Mutations in a nanobody directed at a PilZ domain-containing protein

The target is a PilZ domain-containing protein from Cytophagales, and the sequence shown may be one domain of it.

Target sequence: MSFPTGGFFNIEKVVEIPYNLEYGGFRRLLLTGRVDFGIVKMGDILCIPLKSGMHYHQRIHGIQLMRDQLNEATPDNNTVSLVFRSPEVKTEDIKTDLAYVMPLAY

The binder is a 118-residue nanobody (VHH), numbered sequentially along its chain and not by an antibody scheme.

Starting design: QVQLVESGGGLVQAGGSLRLSCAASGSTSSIDFMGWYRQAPGKQRDFLAVIDREGDTYYADSVKGRFTISRDNAKNTAYLQMNSLKVEDTAVYYCAAINLGPPYARYWGQGTQVTVSS

Computed backbone of the complex, before any changes:
Amino acid sequence: MSFPTGGFFNIEKVVEIPYNLEYGGFRRLLLTGRVDFGIVKMGDILCIPLKSGMHYHQRIHGIQLMRDQLNEATPDNNTVSLVFRSPEVKTEDIKTDLAYVMPLAY
Amino acid sequence: QVQLVESGGGLVQAGGSLRLSCAASGSTSSIDFMGWYRQAPGKQRDFLAVIDREGDTYYADSVKGRFTISRDNAKNTAYLQMNSLKVEDTAVYYCAAINLGPPYARYWGQGTQVTVSS
């Protein structure tokens, strides 16, 4: 049996970009880190660990490598940033640990 | 929760082999994955291999074909067989256990040194 196709993303840094009209007027959350294994794709729902031990789920809005936008990230991309719009959690509640792509079990 | 104890590290000549062990204790029924990472001085901790409950594995390209992860569910122990060792494999090797939750947790061992001499 092959491993699930969804990616496992090791969060190394959490950054909030505040509301700014130049960025379309949205608060943005950036999770900077590396894919340990699997593939993380644009539009995937990421299960983000919280310090409480719960998960926060949100759809990935962007994947950035330096100034480039990517459609997917793998271990070969090294460090990337996953971008989320209008997060419903505070950055300080996010655990810098392993996040994973929600399985498409349905 | 879960405690991890690595063993099997040491000094080995290039081309040689070494087998690492990682014994898990505590709330081990909740572990979804066991894996191995390594960290050379001045470098980031790098992923090497992971194994799930059913024994399915995934390897980083840098070690694929040379390293084999396995597990003994009865002993709650994971192994890393390292063959064809290179000087570049010199690092502290860390075992990890991952519980996807709830509650989410990733546990680390204290690490075991592997030194590959030419």
């Amino acid at each position: 049996m092959s491993f699930p196709t969804g990616g496992f993303f090791n969060i190394e840094k959490v950054v909030e970009i505040p509301y700014n009209l130049e960025y379309g007027g949205f608060r943005r959350l950036l999770l900077t880190g590396r894919v340990d294994f699997g593939i993380v794709k644009m539009g995937d729902i990421l299960c983000i660990p919280l310090k409480s031990g719960m998960h926060y789920h949100q759809r990935i809005h962007g994947i950035q490598l330096m100034r480039d936008q990517l459609n997917e990230a793998t271990p070969d991309n090294n460090t990337v940033s996953l971008v989320f719009r209008s997060p419903e959690v505070k950055t300080e509640d996010i655990k810098t640990d392993l996040a994973y792509v929600m399985p498409l079990a349905y | 929760q879960v405690q991890l104890v690595e063993s099997g590290g040491g000094l080995v000549q290039a081309g040689g082999s070494l087998r690492l062990s990682c014994a898990a204790s505590g709330s081990t029924s909740s572990i979804d994955f066991m894996g191995w990472y390594r960290q050379a001085p001045g470098k980031q901790r790098d992923f090497l291999a992971v194994i799930d409950r059913e024994g399915d594995t995934y390897y980083a390209d840098s070690v694929k074909g040379r390293f084999t992860i396995s597990r003994d569910n009865a002993k709650n122990t994971a192994y890393l067989q390292m063959n064809s060792l290179k000087v570049e494999d010199t690092a502290v090797y860390y075992c990890a256990a991952i519980n996807l939750g709830p509650p989410y947790a990733r546990y680390w061992g204290q690490g075991t040194q592997v030194t590959v001499s030419s």

The site lies mostly on the target's strands, which present hydrophobic residues (Phe8, Phe37, Leu98, Tyr100) and polar ones (Asn10, Arg34, Asp36). Loops add Phe3, Pro4 and Asp97. All structures and outcomes here are computed predictions, not measurements. Each candidate is compared with the baseline, the best design up to that point.

Candidate 1. V50R ranks far worse. In the baseline, Val50 of the binder's CDR2 rests against the target's Phe3 and Phe37. The mutant yields no reliable complex, plausibly because a long, charged side chain fits poorly against these two rings.

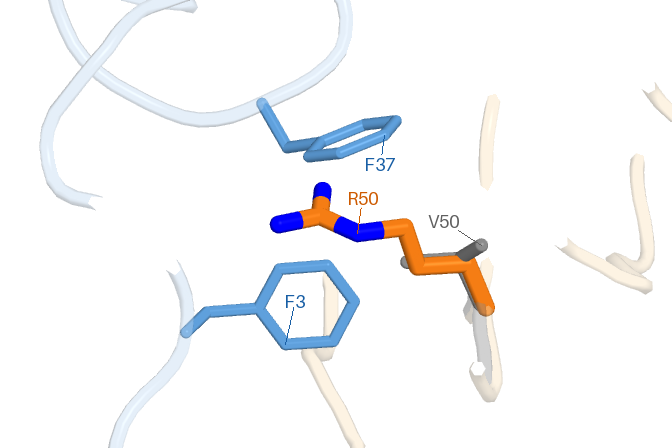
V50R overlaid on the earlier pose near target Phe3 and Phe37, with the old side chain gray, the new one orange and target residues blue. Dashes in these pictures mark polar contacts in a single prediction; the description keeps to bonds found in a majority of the models.

Candidate 2. With F33R+Y104A, predicted binding is much weaker. Phe33 in CDR1 normally covers target Phe3 and Phe8, while Tyr104 in CDR3 touches target Pro49 and His55 and hydrogen-bonds to Asp97 and the Leu98 backbone. Both rings go at once and no dependable pose emerges, so their contributions cannot be separated.

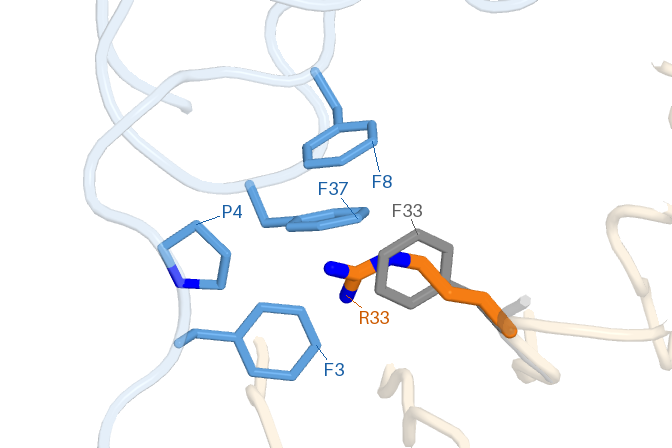
F33R overlaid on the earlier pose, with target Phe3, Pro4, Phe8 and Phe37.

Candidate 3. L100V ranks about level with the baseline, which stays. Like leucine, valine at this CDR3 position contacts target Phe8 and Tyr100. It adds a backbone hydrogen bond to that tyrosine, while binder Tyr104 loses its packing on target Leu98. A slightly smaller branched hydrophobe appears to be an adequate substitute.

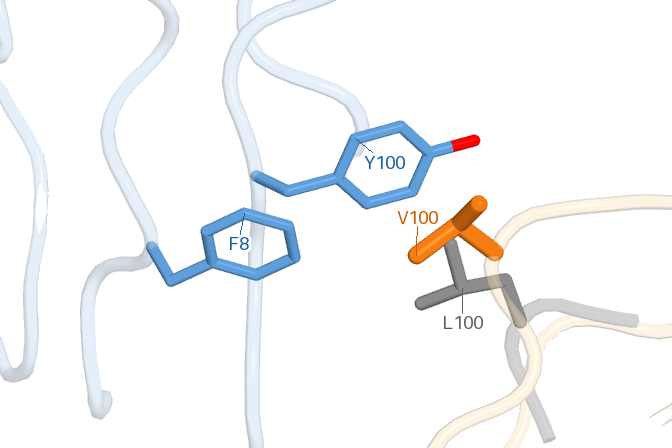
L100V with target Phe8 and Tyr100.

Candidate 4. R106N ranks better and becomes the baseline. Arg106 in CDR3 forms salt bridges with target Asp36 and Asp97 and a hydrogen bond with Asn10. Asparagine instead lies against Asp97 and bonds to the Leu98 backbone. The pose shifts: binder Tyr37 reaches target Leu98, binder Ile98 reaches Phe8, and binder Leu100 trades Phe8 for Pro4. This repacking may outweigh the lost salt bridges.

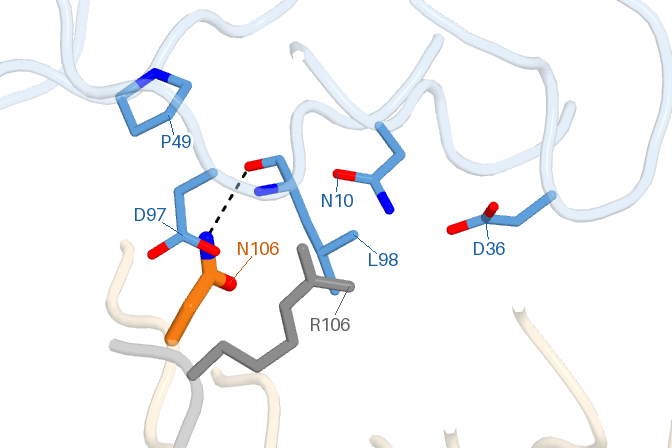
R106N with target Asn10, Asp36, Asp97 and Leu98.

Candidate 5. N106K makes predicted binding much weaker. Lysine keeps the bond to the target's Leu98 backbone and gains a salt bridge with Asp97. However, binder Tyr37 and Ile98 both lose contact with target Leu98, and binder Leu100 leaves Pro4. The added charge pair seemingly cannot pay for the packing lost around it.

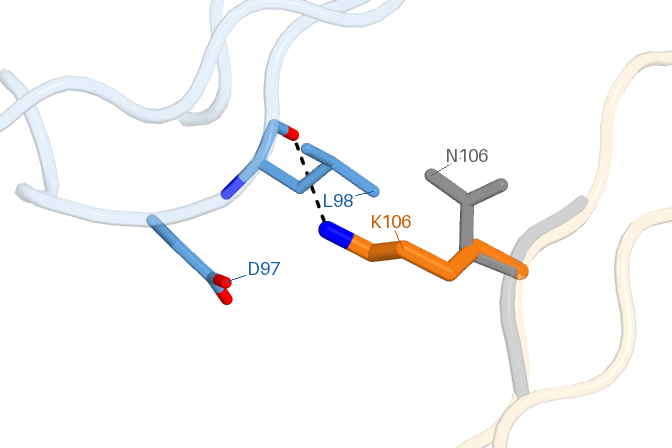
N106K with target Asp97 and Leu98, the old binder overlaid on the new pose.

Candidate 6. Y104L leaves the ranking essentially unchanged and is not kept. In the current pose, binder Tyr104 sits against target Cys47, His55, His57 and Tyr100. Leucine retains all of these except His57, suggesting that an aromatic ring is not required here.

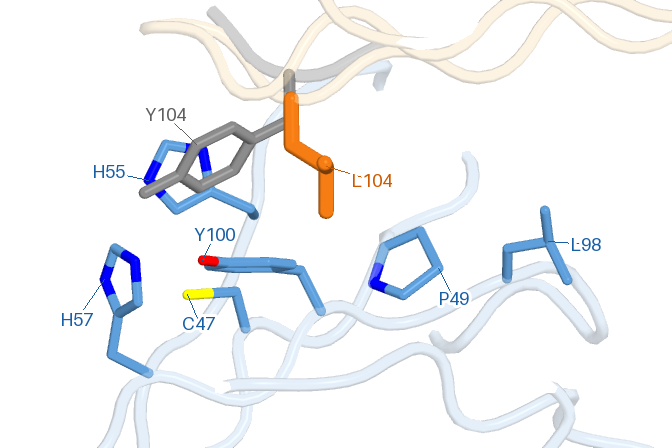
Y104L with target Cys47, His55, His57 and Tyr100.

Candidate 7. Predicted binding is stronger with D56I+Y58Q, and both mutations enter the baseline. These CDR2 positions keep their partners, with 56 on target Phe3 and 58 on Phe3 and Phe37. Gln44 in the binder's framework also gains a hydrogen bond to target Arg34. Isoleucine is plausibly a better neighbor for a phenyl ring than charged aspartate, but neither mutation is tested alone, so the credit belongs to the pair.

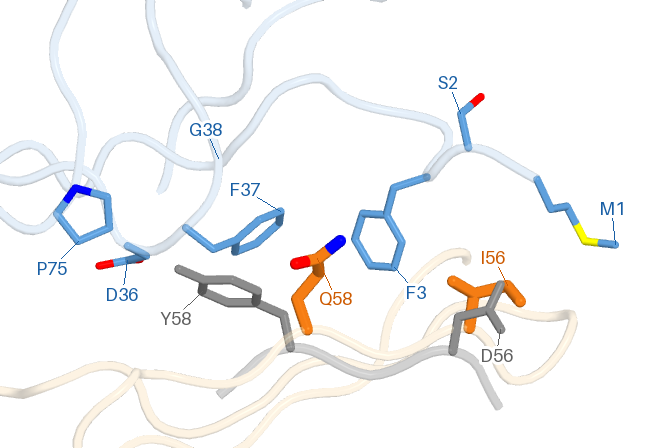
D56I+Y58Q with target Phe3, Phe37 and nearby residues.

Candidate 8. Y104F ranks about the same, leaving the baseline in place. Without the hydroxyl, the ring still meets target Cys47 and His55 but no longer Tyr100. Neither the hydroxyl nor that contact seems to count for much.

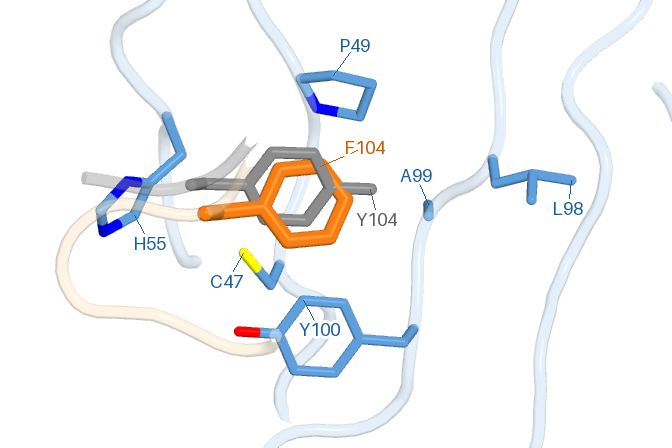
Y104F with target Cys47, His55 and Tyr100.

Candidate 9. N106L weakens predicted binding. The baseline's Asn106 hydrogen-bonds to target Asp97 and the Leu98 backbone, whereas leucine only presses against Leu98. Binder Gln44 and Arg45 also lose their hydrogen bonds to target Arg34, and binder Ile98 parts from target Leu98. A side chain with no hydrogen-bond donor probably suits this acidic spot poorly.

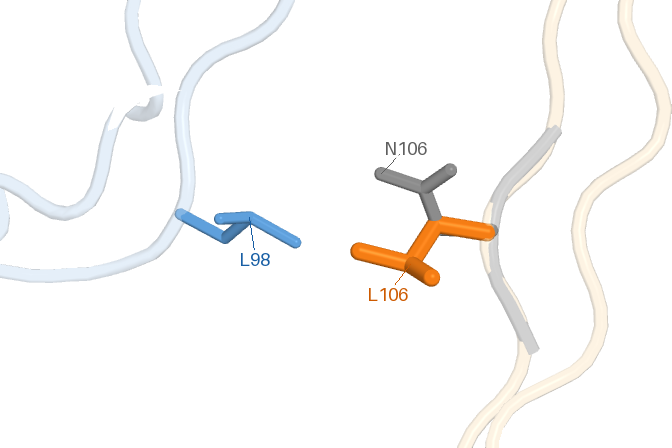
N106L with target Leu98, the old binder overlaid on the new pose.

Candidate 10. L100K ranks worse. Lysine still touches target Tyr100 but lacks the backbone hydrogen bond that leucine makes to it. Farther away, binder Phe33 loses target Pro4 and Thr5, and binder Val50 loses Phe3. The charge finds no partner, and the looser hold on the target's N-terminal loop may add to the cost.

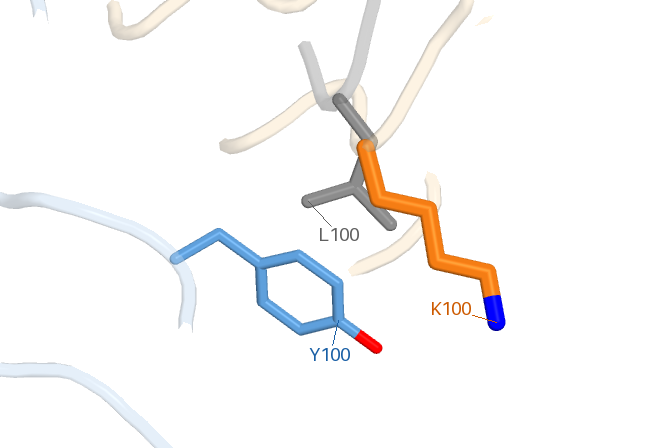
L100K with target Tyr100.

Candidate 11. For F33E, predicted binding is far weaker. The binder's Phe33 spans target Phe3, Pro4, Thr5 and Phe8, and with glutamate in its place the complex cannot be modelled with confidence. This single mutation shows that the position matters, probably because a carboxylate cannot replace a ring on such a nonpolar patch.

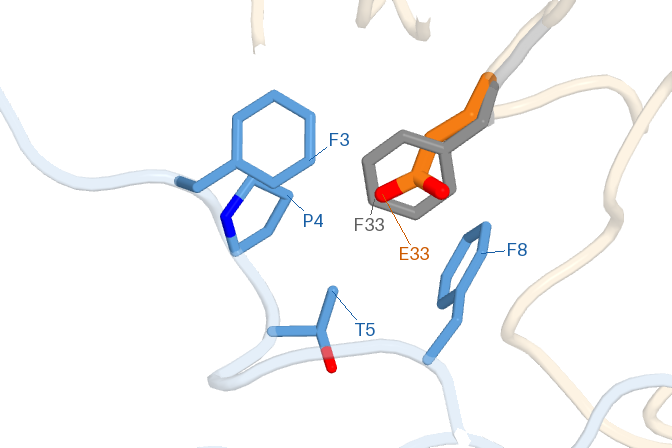
F33E overlaid on the earlier pose, with target Phe3, Pro4, Thr5 and Phe8.

Candidate 12. Y104S makes no appreciable difference to the ranking and is set aside. Serine gives up target Cys47 but stays against His55 and Tyr100, with a backbone hydrogen bond to the first and a hydrogen bond to the second. In this pose the position accepts aromatic, aliphatic and small polar residues alike.

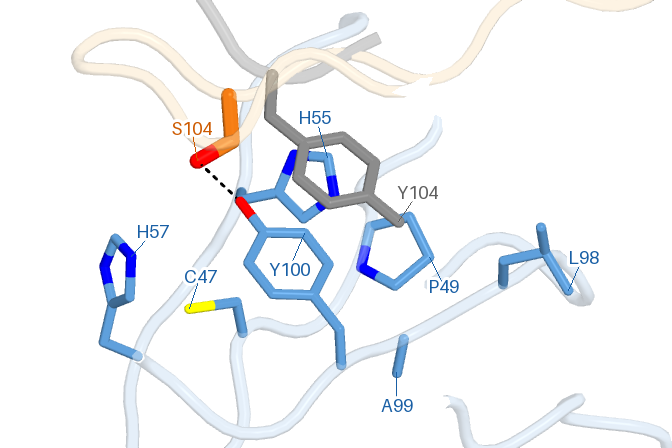
Y104S with target Cys47, His55 and Tyr100.

Candidate 13. L100D ranks below the baseline. Aspartate, like leucine, contacts and hydrogen-bonds to target Tyr100. Binder Val50 gains target Phe8, while binder Tyr104 loses Cys47. These small exchanges do not clearly explain the drop, but together with the lysine result it suggests that charge of either sign is unwelcome here.

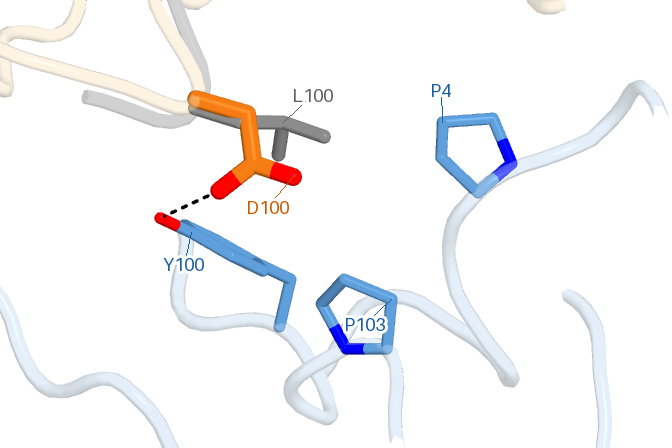
L100D with target Pro4 and Tyr100.

Candidate 14. T57F gives weaker predicted binding. Threonine at this CDR2 position only grazes target Phe3, and the larger phenylalanine comes no closer to a real contact. The contacts offer no explanation for the loss.

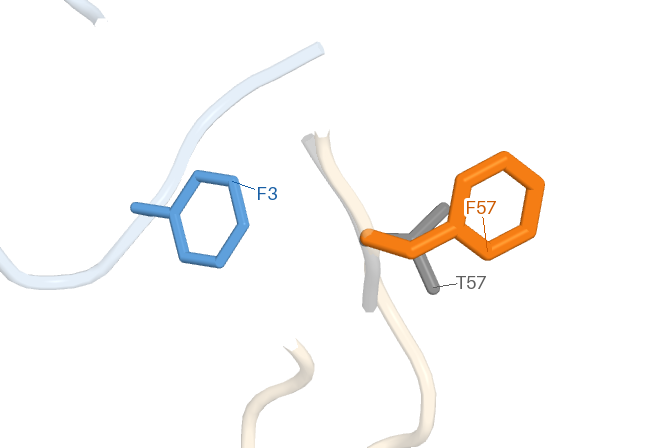
T57F with target Phe3.

Candidate 15. I98G+Y104F ranks far worse. In the baseline, Ile98 of CDR3 bridges target Phe8 and Leu98, and Tyr104 lies on target Cys47, His55 and Tyr100. The double mutant has no trustworthy pose. Because Y104F alone is neutral on this same baseline, I98G is the likely cause. Glycine removes the hydrophobic bridge and may also make the loop more flexible.

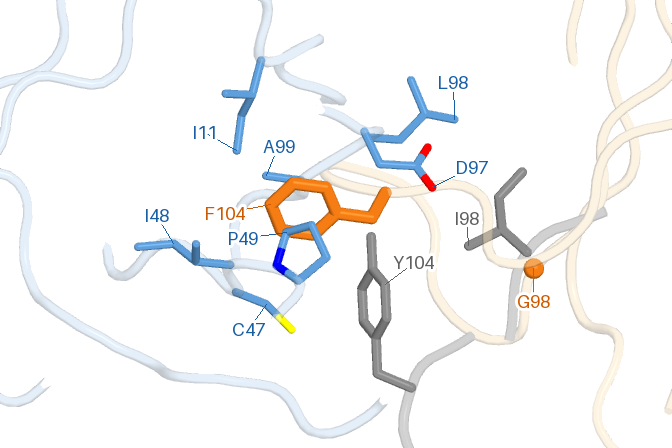
I98G+Y104F overlaid on the earlier pose, with target Cys47, Pro49, Asp97 and Leu98.

Candidate 16. N106R strengthens predicted binding and is carried forward, restoring the starting residue. Asparagine's hydrogen bonds to target Asp97 and Leu98 give way to a salt bridge with Asp97, a hydrogen bond to Asn10 and packing on Leu98. Binder Val50 gains target Phe8, and binder Tyr104 gains Leu98 and a backbone bond to Gly53, although a few contacts elsewhere are lost. The opposite mutation helps in candidate 4, so the preference appears to depend on the CDR2 changes made in between.

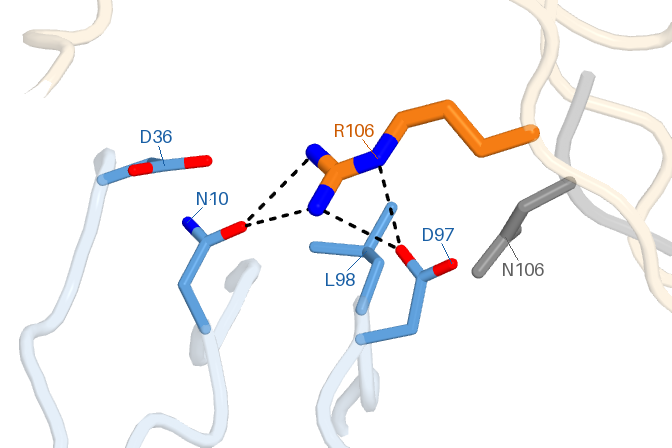
N106R with target Asn10, Asp36, Asp97 and Leu98.

Candidate 17. With F33Y+I56L, the ranking falls sharply. Both baseline residues touch target Phe3, and Phe33 also covers Pro4 and Phe8. Although the mutations are conservative, no credible pose results. The added hydroxyl or the altered branching could disturb a close fit, and this candidate cannot tell which.

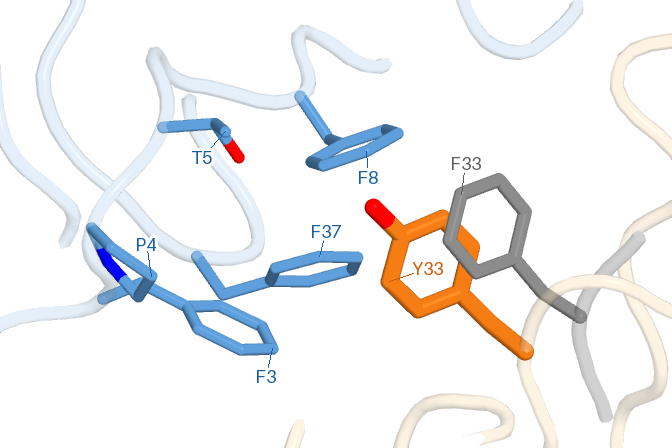
F33Y with target Phe3, Pro4, Phe8 and Phe37.

Candidate 18. L100A leaves predicted binding much weaker. Leucine leans on target Tyr100, whereas alanine contacts Phe8 in a shifted pose. Binder Phe33 and Ile98 gain target Phe37, but binder Phe33 and Asp52 lose Pro4, and Val50 loses Phe8. A methyl group may be too small to hold CDR3 in place against the tyrosine.

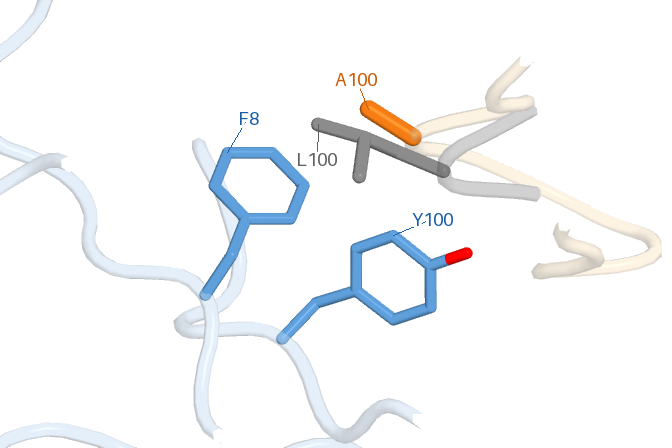
L100A with target Phe8 and Tyr100, the old binder overlaid on the new pose.

The best design overall is candidate 16. It has a confidently predicted interface and ranks far better than the start, from which it differs only by D56I+Y58Q.

Final design: QVQLVESGGGLVQAGGSLRLSCAASGSTSSIDFMGWYRQAPGKQRDFLAVIDREGITQYADSVKGRFTISRDNAKNTAYLQMNSLKVEDTAVYYCAAINLGPPYARYWGQGTQVTVSS

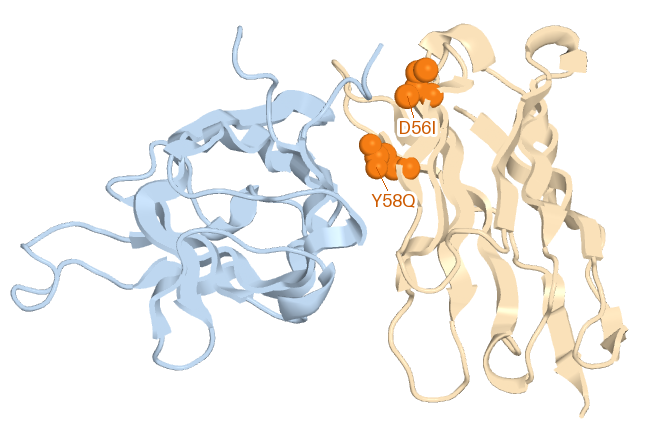
The final complex, with the target pale blue, the binder pale orange and the side chains that differ from the start as orange spheres.

The predictions favor a binder that covers the target's Phe3, Pro4, Phe8, Phe37 and Leu98 with nonpolar side chains. Binder Phe33, Val50 and Ile98 carry this core, and Ile56 with Gln58 is the preferred pair beside it. Binder position 100 does best with a branched hydrophobe, leucine or valine, against target Tyr100. Position 106 favors arginine or asparagine near target Asp97, depending on context, with arginine preferred alongside Ile56 and Gln58. Position 104 is tolerant, at least when Asn106 is present. The framework adds polar contacts, from binder Tyr37 to target Asp36 and from Gln44, Arg45 and Asp46 to target Arg34, though no candidate mutates them.

The substitutions the predictions disfavor are charged residues at binder positions 33, 50 and 100, glycine at 98, alanine at 100, lysine or leucine at 106, and phenylalanine at 57. Even conservative changes at 33 and 56, made together, are poorly tolerated.